# Editing a nanobody against a putative glucan synthesis protein

The starting design is a 117-residue nanobody with no reliably predicted seat on its target, a putative glucan synthesis protein from Acetivibrio clariflavus. All structures and effects on binding here are computed from a model of the interface, not measured.

Target sequence: MEDRLSKISQLEKKYEFVLPLDYKEFISNHNGEDLERDTFYFRNSWGEEEDSVVHYFFLIDSENDYDDFESEYEFWVVDERLPKDVIPIARDPFGNLICISVSEDSYGKVLFWDHEKDDDECFSIIADSFTEFYNMLE

Starting nanobody: QVQLQESGGGLVEAGGSLRLSCLGSGLISDLKAVGWFRQAPGKEREFVASIIIKTGSTNYADSVKGRFTISRDNAKNTVYLQMSSLKPEDTAVYYCAGLNSGHELVWGQGTQVTVSS

Computed backbone of the complex, before any changes:
Amino acid sequence: MEDRLSKISQLEKKYEFVLPLDYKEFISNHNGEDLERDTFYFRNSWGEEEDSVVHYFFLIDSENDYDDFESEYEFWVVDERLPKDVIPIARDPFGNLICISVSEDSYGKVLFWDHEKDDDECFSIIADSFTEFYNMLE
Amino acid sequence: QVQLQESGGGLVEAGGSLRLSCLGSGLISDLKAVGWFRQAPGKEREFVASIIIKTGSTNYADSVKGRFTISRDNAKNTVYLQMSSLKPEDTAVYYCAGLNSGHELVWGQGTQVTVSS
């Protein structure tokens, strides 16, 4: 495991955010295993029911750039494609992201980022915590 | 492993219709999701439409809503993209992609759609 919790702490210091404990526990033990349950449902920002499928979670200190947490964070957040307090944690197969909020107002909420929408329609709340999100997967 | 092959592309006049097919070498019903994507020259590949196999739920890019319909026919082991009211802006190579049970995204080879004015 080479102490993935230590690597997560380094990222938190480097980029000045604090990830929720339940997500950190999950991701520190996740090795890219296939999900048995991967489908989730939510009400999108314009009031319609929507669903998607988790393609994969971004891994801590991955050997590949395409699924590496820090590489995705740099692309999406450091390069200002997403707000600084919205942390990408997974993607669906259709160009969208699953994210965790580290904003004080919505800390720990799991968000869906819709790459096709702009402004106030591009984010929808999936769940109030990572644990809730993971447990709703079907 | 399921492999995907697109067909049905071609040249069509603006306002016309075309149906693309995505045929699987294995059962498409074993996939978690199937999507259509397109790539115009000099542009990034963009999402067009998707269907979640378990739920049957569909989604569409805003640029194609009301004009394109994704569907599946399990008996023919095929996912379709029915395209109507075609515009020159729809000109692209269209790809189908499937999310398999191992969460790998499998791509077809692509089919060219050209919409003439």

Residues are numbered sequentially along each chain, not by an antibody scheme. Each variant is made from, and compared with, the best design so far, called the incumbent.

## Variant 1: L99F

Replacing leucine with phenylalanine in CDR3 is predicted to weaken binding. Neither design docks convincingly, so contacts cannot explain the drop. The start remains the incumbent.

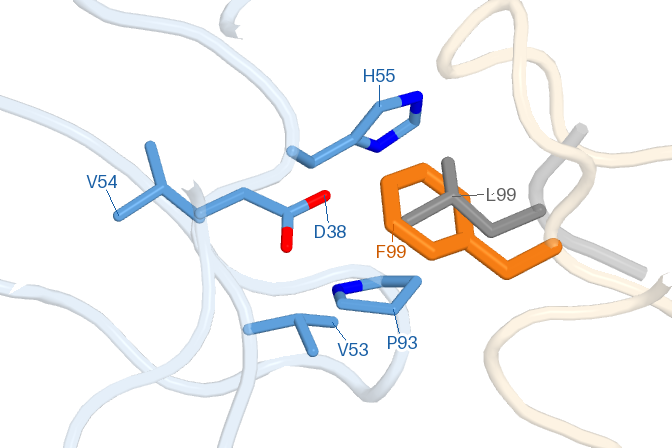
L99F near target Val53, His55 and Pro93, with the old side chain gray, the new one orange and target residues blue. In every panel, a dashed line is a polar contact in that particular model; only those that persist from model to model count as bonds in the text.

## Variant 2: S50G, I52D and N59Y

These CDR2 edits together come out behind in the prediction. They remove a hydroxyl, turn a hydrophobic residue acidic and add an aromatic ring, but the placement stays uncertain and no single edit can be blamed.

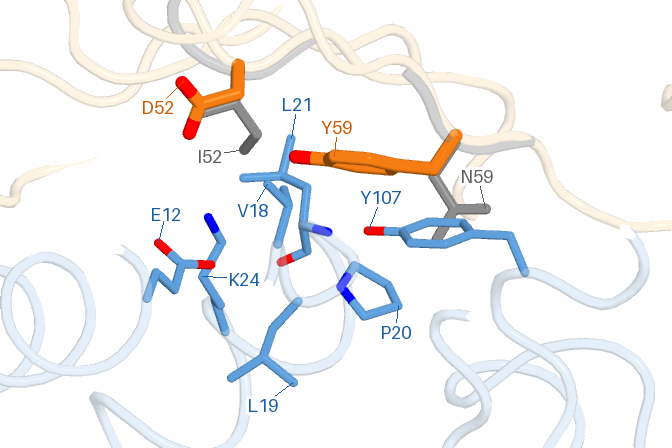
I52D and N59Y near target Val18, Leu19 and Tyr107, with the old binder overlaid on the new pose.

## Variant 3: G102A

Predicted binding is essentially unchanged by this extra methyl group in CDR3. The nanobody still has no settled orientation, and the edit is not kept.

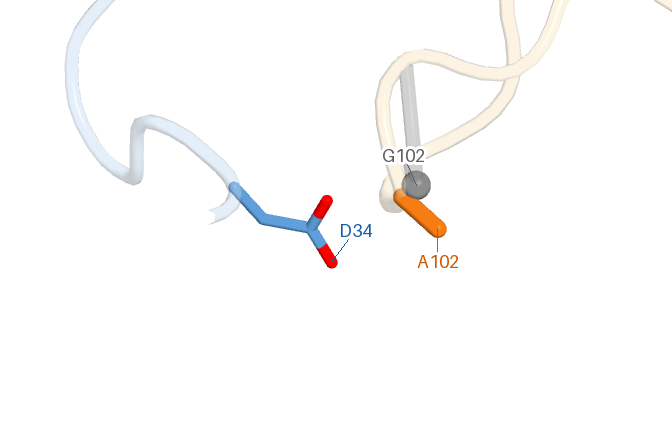
G102A beside target Asp34.

## Variant 4: T55S, G102L and H103R

Predicted binding is reduced. CDR2 loses a methyl group while CDR3 gains bulk and a positive charge, but there is no dependable interface in which to trace their effects.

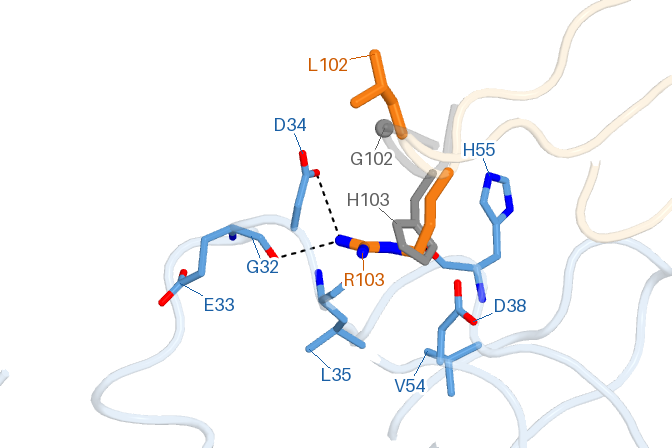
H103R and G102L near target Asp34, Asp38 and His55.

## Variant 5: S101G, G102L and H103F

This more hydrophobic CDR3 tip also comes out behind in the prediction. The docking remains unresolved, leaving the cause open and the starting design in place.

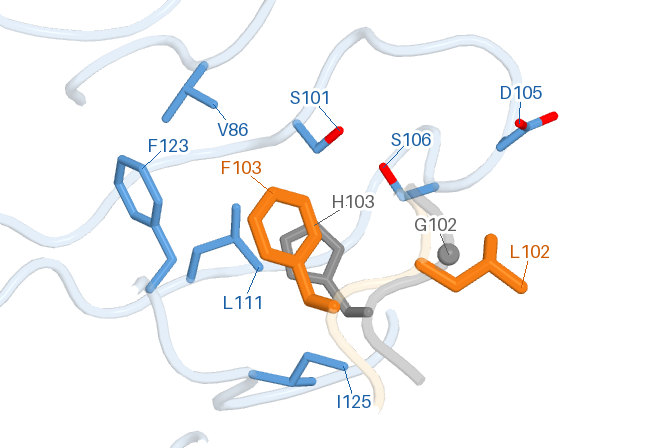
H103F and G102L near target Leu111, Phe123 and Ile125, with the old binder overlaid on the new pose.

## Variant 6: L99V

A smaller, beta-branched side chain at this CDR3 position is predicted to weaken binding. Like the larger phenylalanine, valine on its own leaves the nanobody without a trustworthy pose to interpret.

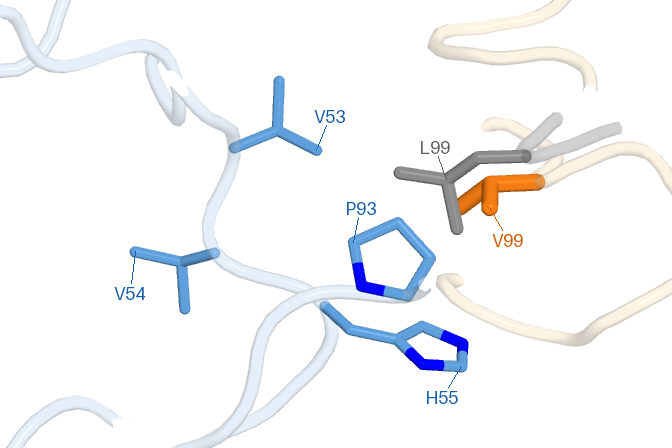
L99V near target Val53, Val54, His55 and Pro93.

## Variant 7: S50G

This single CDR2 edit is predicted to strengthen binding greatly, and the variant becomes the incumbent. The nanobody now takes a defined pose, with its Gly50 just grazing target Phe94.

So light a contact is unlikely to supply the gain itself. Removing the serine side chain may instead make room for the target's ring, letting neighboring binder residues close around it. Variant 2 also contains S50G, which suggests that I52D, N59Y or both cancel the benefit there.

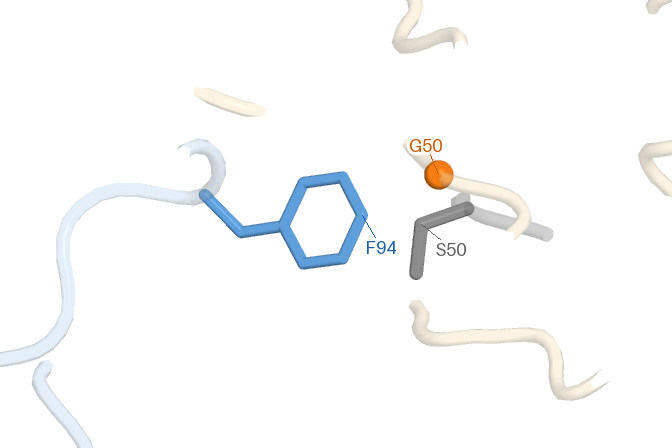
S50G beside target Phe94.

## Variant 8: T55S

Trimming this CDR2 threonine to serine reduces predicted binding. Binder Thr55 hydrogen-bonds to target Asp51 and rests against both that residue and target Tyr41. Serine keeps the hydrogen bond but loses the packing, so threonine's methyl group appears to contribute. Thr55 stays.

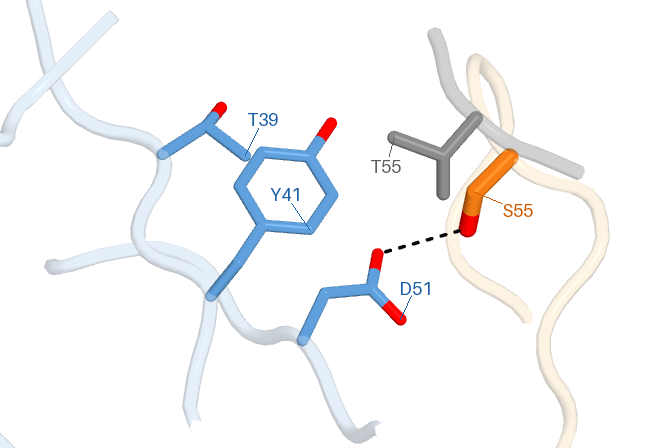
T55S with target Thr39, Tyr41 and Asp51.

## Variant 9: H103F

This CDR3 variant comes out far behind in the prediction. Binder His103 lies against target Leu35, Asp38 and His55, and hydrogen-bonds to Asp38. Phenylalanine retains that packing and a backbone hydrogen bond to target His55, and also reaches target Asp34, but the bond to Asp38 is gone. A nonpolar ring is probably a poor neighbor for two carboxylates that need polar partners.

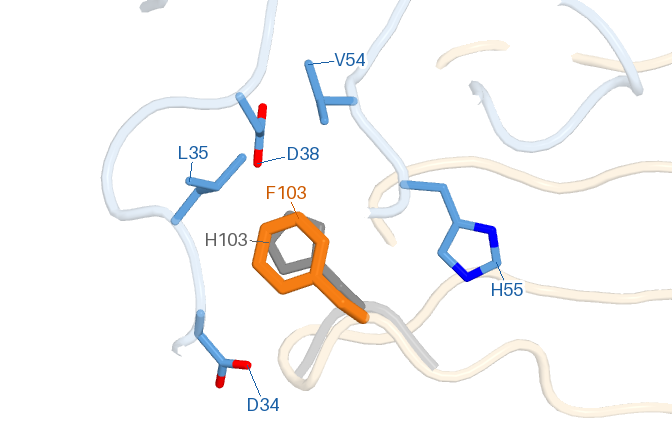
H103F with target Asp34, Leu35, Asp38 and His55.

## Variant 10: N59H

Predicted binding is improved, and N59H joins S50G in the incumbent. In CDR2, binder Asn59 leans only on target Phe94. Histidine keeps that contact, adds packing against target Glu50 and hydrogen-bonds to the backbone of target Asp51. Its flat, polar ring seems well suited to the boundary between an aromatic residue and an acidic strand.

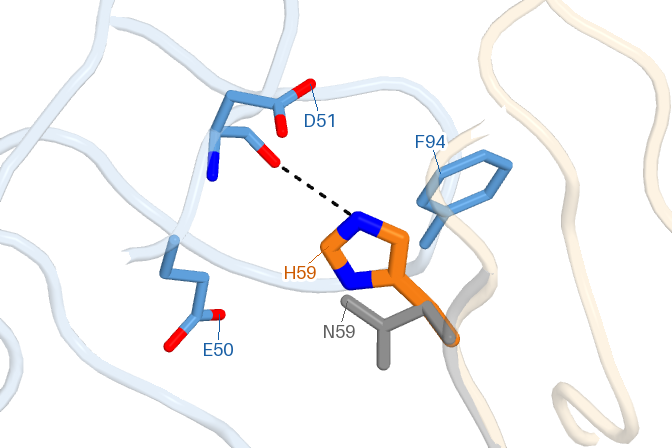
N59H with target Glu50, Asp51 and Phe94.

## Variant 11: K32Y, V34Y and L99Y

Introducing two tyrosines in CDR1 and one in CDR3 is predicted to weaken binding sharply. Binder Tyr32 meets target Val53, His55 and Pro93 but gives up lysine's salt bridge to target Asp38. Binder Tyr34 only brushes target Phe94, as valine does, while binder Tyr99 adds contact with Phe94 and a hydrogen bond to the target's Pro93 backbone.

Among other shifts, binder His103 loses its hydrogen bond to target Asp38. Stripping that carboxylate of its partners may outweigh the new contacts, though the edits cannot be separated.

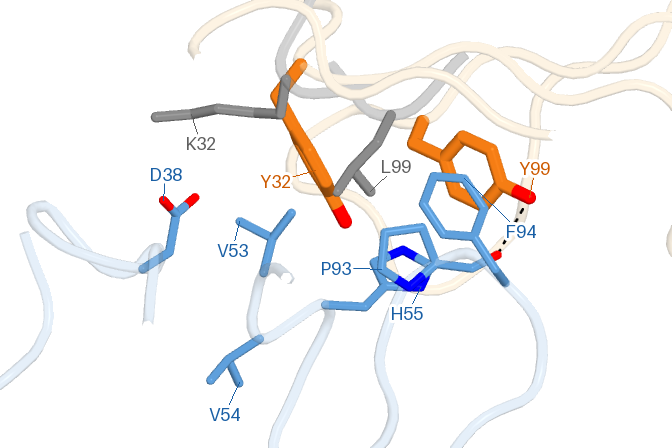
L99Y and K32Y with target Asp38, His55, Pro93 and Phe94.

## Variant 12: V34Y, T55V and L99R

This combination comes out behind in the prediction. Binder Arg99 gains salt bridges to target Asp34 and Asp38, plus hydrogen bonds to the target backbone, while binder Tyr34 again adds little.

However, binder Val55 lacks the hydroxyl that bonds to target Asp51, and binder His59 loses its bond to the same residue's backbone. A looser CDR2 plausibly costs more than the arginine returns. The incumbent still carries only S50G and N59H.

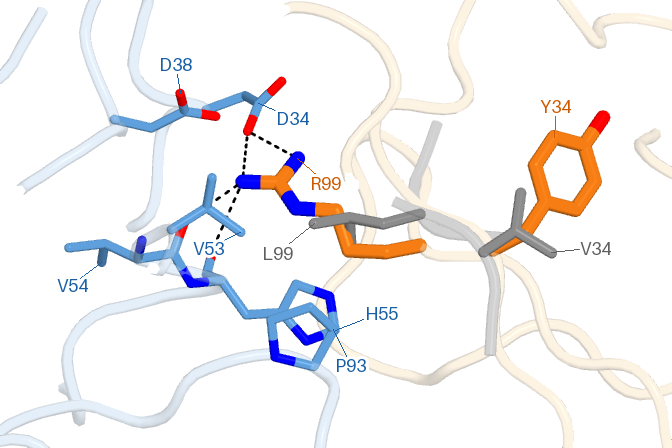
L99R and V34Y with target Asp34, Asp38, His55 and Pro93.

## Variant 13: L99F, N100D and G102H

Together these CDR3 edits are predicted to strengthen binding, and all are carried forward. Binder Phe99 sits against target His55 and Pro93, as leucine does. Binder Asp100 and His102 both make backbone hydrogen bonds to target His55, from positions that previously had little or no contact.

Nearby, binder Lys32 gains a salt bridge to target Asp34, binder Ala33 meets target Pro93, and binder His103 moves from target Leu35 toward Tyr66 and Asp67. Some packing is lost, including that of binder Thr55 on target Tyr41. The pattern suggests a reseated loop, with no one edit earning the credit. L99F alone falls behind in variant 1, but on a different background.

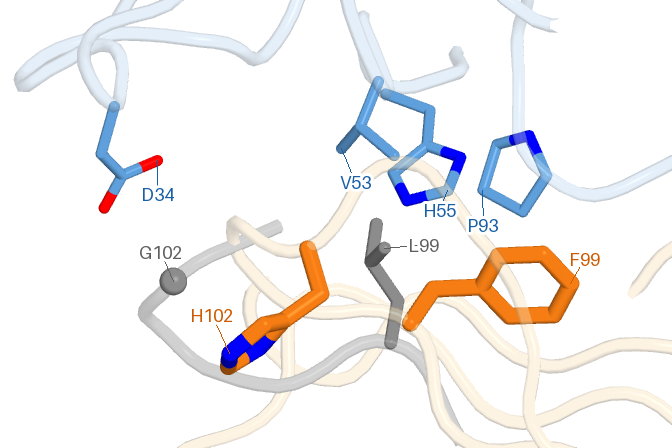
L99F and G102H with target Asp34, Val53, His55 and Pro93.

## Variant 14: T55S, F99E and H103N

Predicted binding is greatly reduced, and the pose becomes uncertain again. In the incumbent, Phe99 covers target His55 and Pro93, while His103 nestles against target Tyr56, Leu59 and Tyr66 and hydrogen-bonds to Asp67. Removing both rings and adding negative charge near an acidic surface could undo this arrangement. T55S, unfavorable alone in variant 8, may add to the loss.

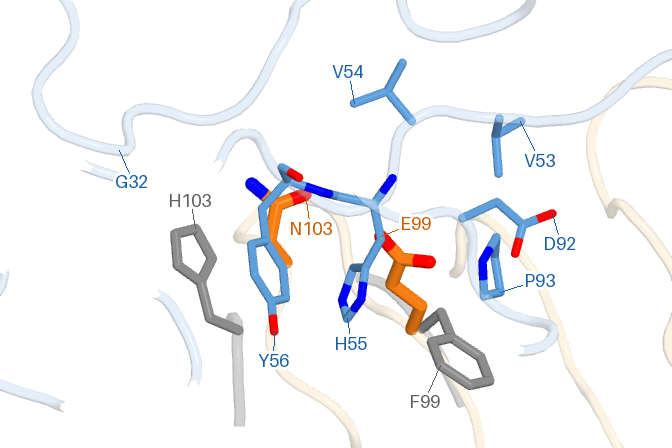
H103N and F99E near target His55, Tyr56 and Pro93, with the variant overlaid on the earlier design's pose.

## Variant 15: S57R

Arginine at this CDR2 position comes out far behind in the prediction. Binder Ser57 hydrogen-bonds to target Asp51. Arginine instead packs against it, forms a salt bridge with it and bonds to the backbone of target Glu49. These contacts do not explain the drop, although confining a long, flexible side chain may be costly.

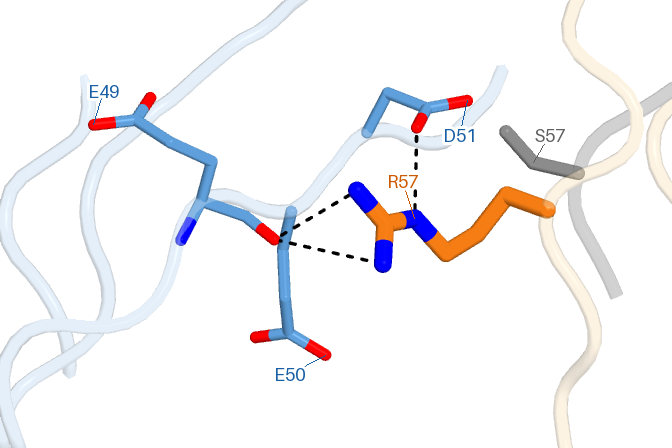
S57R with target Glu49, Glu50 and Asp51.

## Variant 16: I52Y

This CDR2 edit is predicted to weaken binding substantially. Binder Ile52 fits against target Ser52 and Phe94. Tyrosine spreads further, onto target Asp51, Val53 and Pro93, and hydrogen-bonds to target Ser52 and Asp92, but binder Thr55 loses its packing on Asp51. The larger ring may crowd an already snug site, so extra contacts need not mean a better fit.

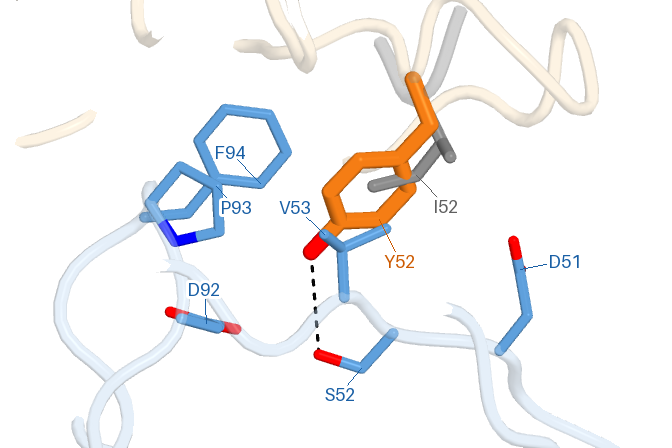
I52Y with target Asp51, Ser52, Asp92 and Phe94.

## The final design: S50G, N59H, L99F, N100D and G102H

Variant 13 is the best overall, with a confidently modelled interface and predicted binding far ahead of the start.

Final nanobody: QVQLQESGGGLVEAGGSLRLSCLGSGLISDLKAVGWFRQAPGKEREFVAGIIIKTGSTHYADSVKGRFTISRDNAKNTVYLQMSSLKPEDTAVYYCAGFDSHHELVWGQGTQVTVSS

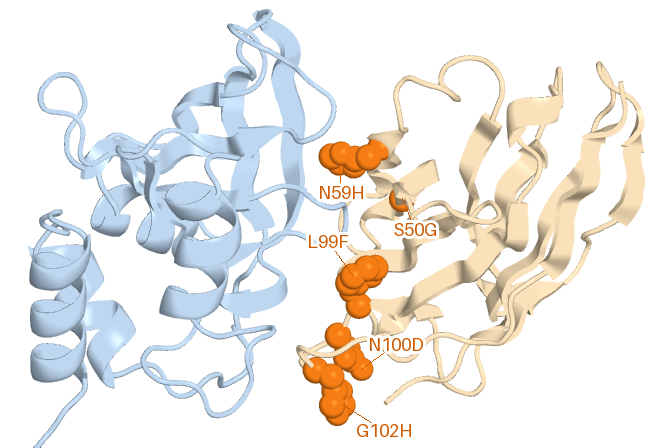
The final complex, with the target pale blue, the binder pale orange and side chains that differ from the start as orange spheres.

## What this target wants from a binder

The predictions favor a close but uncrowded fit around target Pro93 and Phe94. Glycine at binder position 50 is the clearest single gain, with binder Ala33, Phe47, Ile52, His59 and Phe99 supplying the packing.

At target Asp51, they favor compact hydrogen-bonding side chains: binder Thr55, Ser57 and His59. Binder Lys32 provides a positive charge for target Asp34 and Asp38. In CDR3, the preferred arrangement has a hydrophobic residue at 99, backbone hydrogen bonds from Asp100 and His102 to target His55, and a polar ring at 103.

The predictions argue against tyrosine at binder position 52, serine at 55, arginine at 57 and phenylalanine at 103. Less certainly, since these edits come only in groups, they also disfavor giving up binder Lys32 or placing an acid at 52 or 99.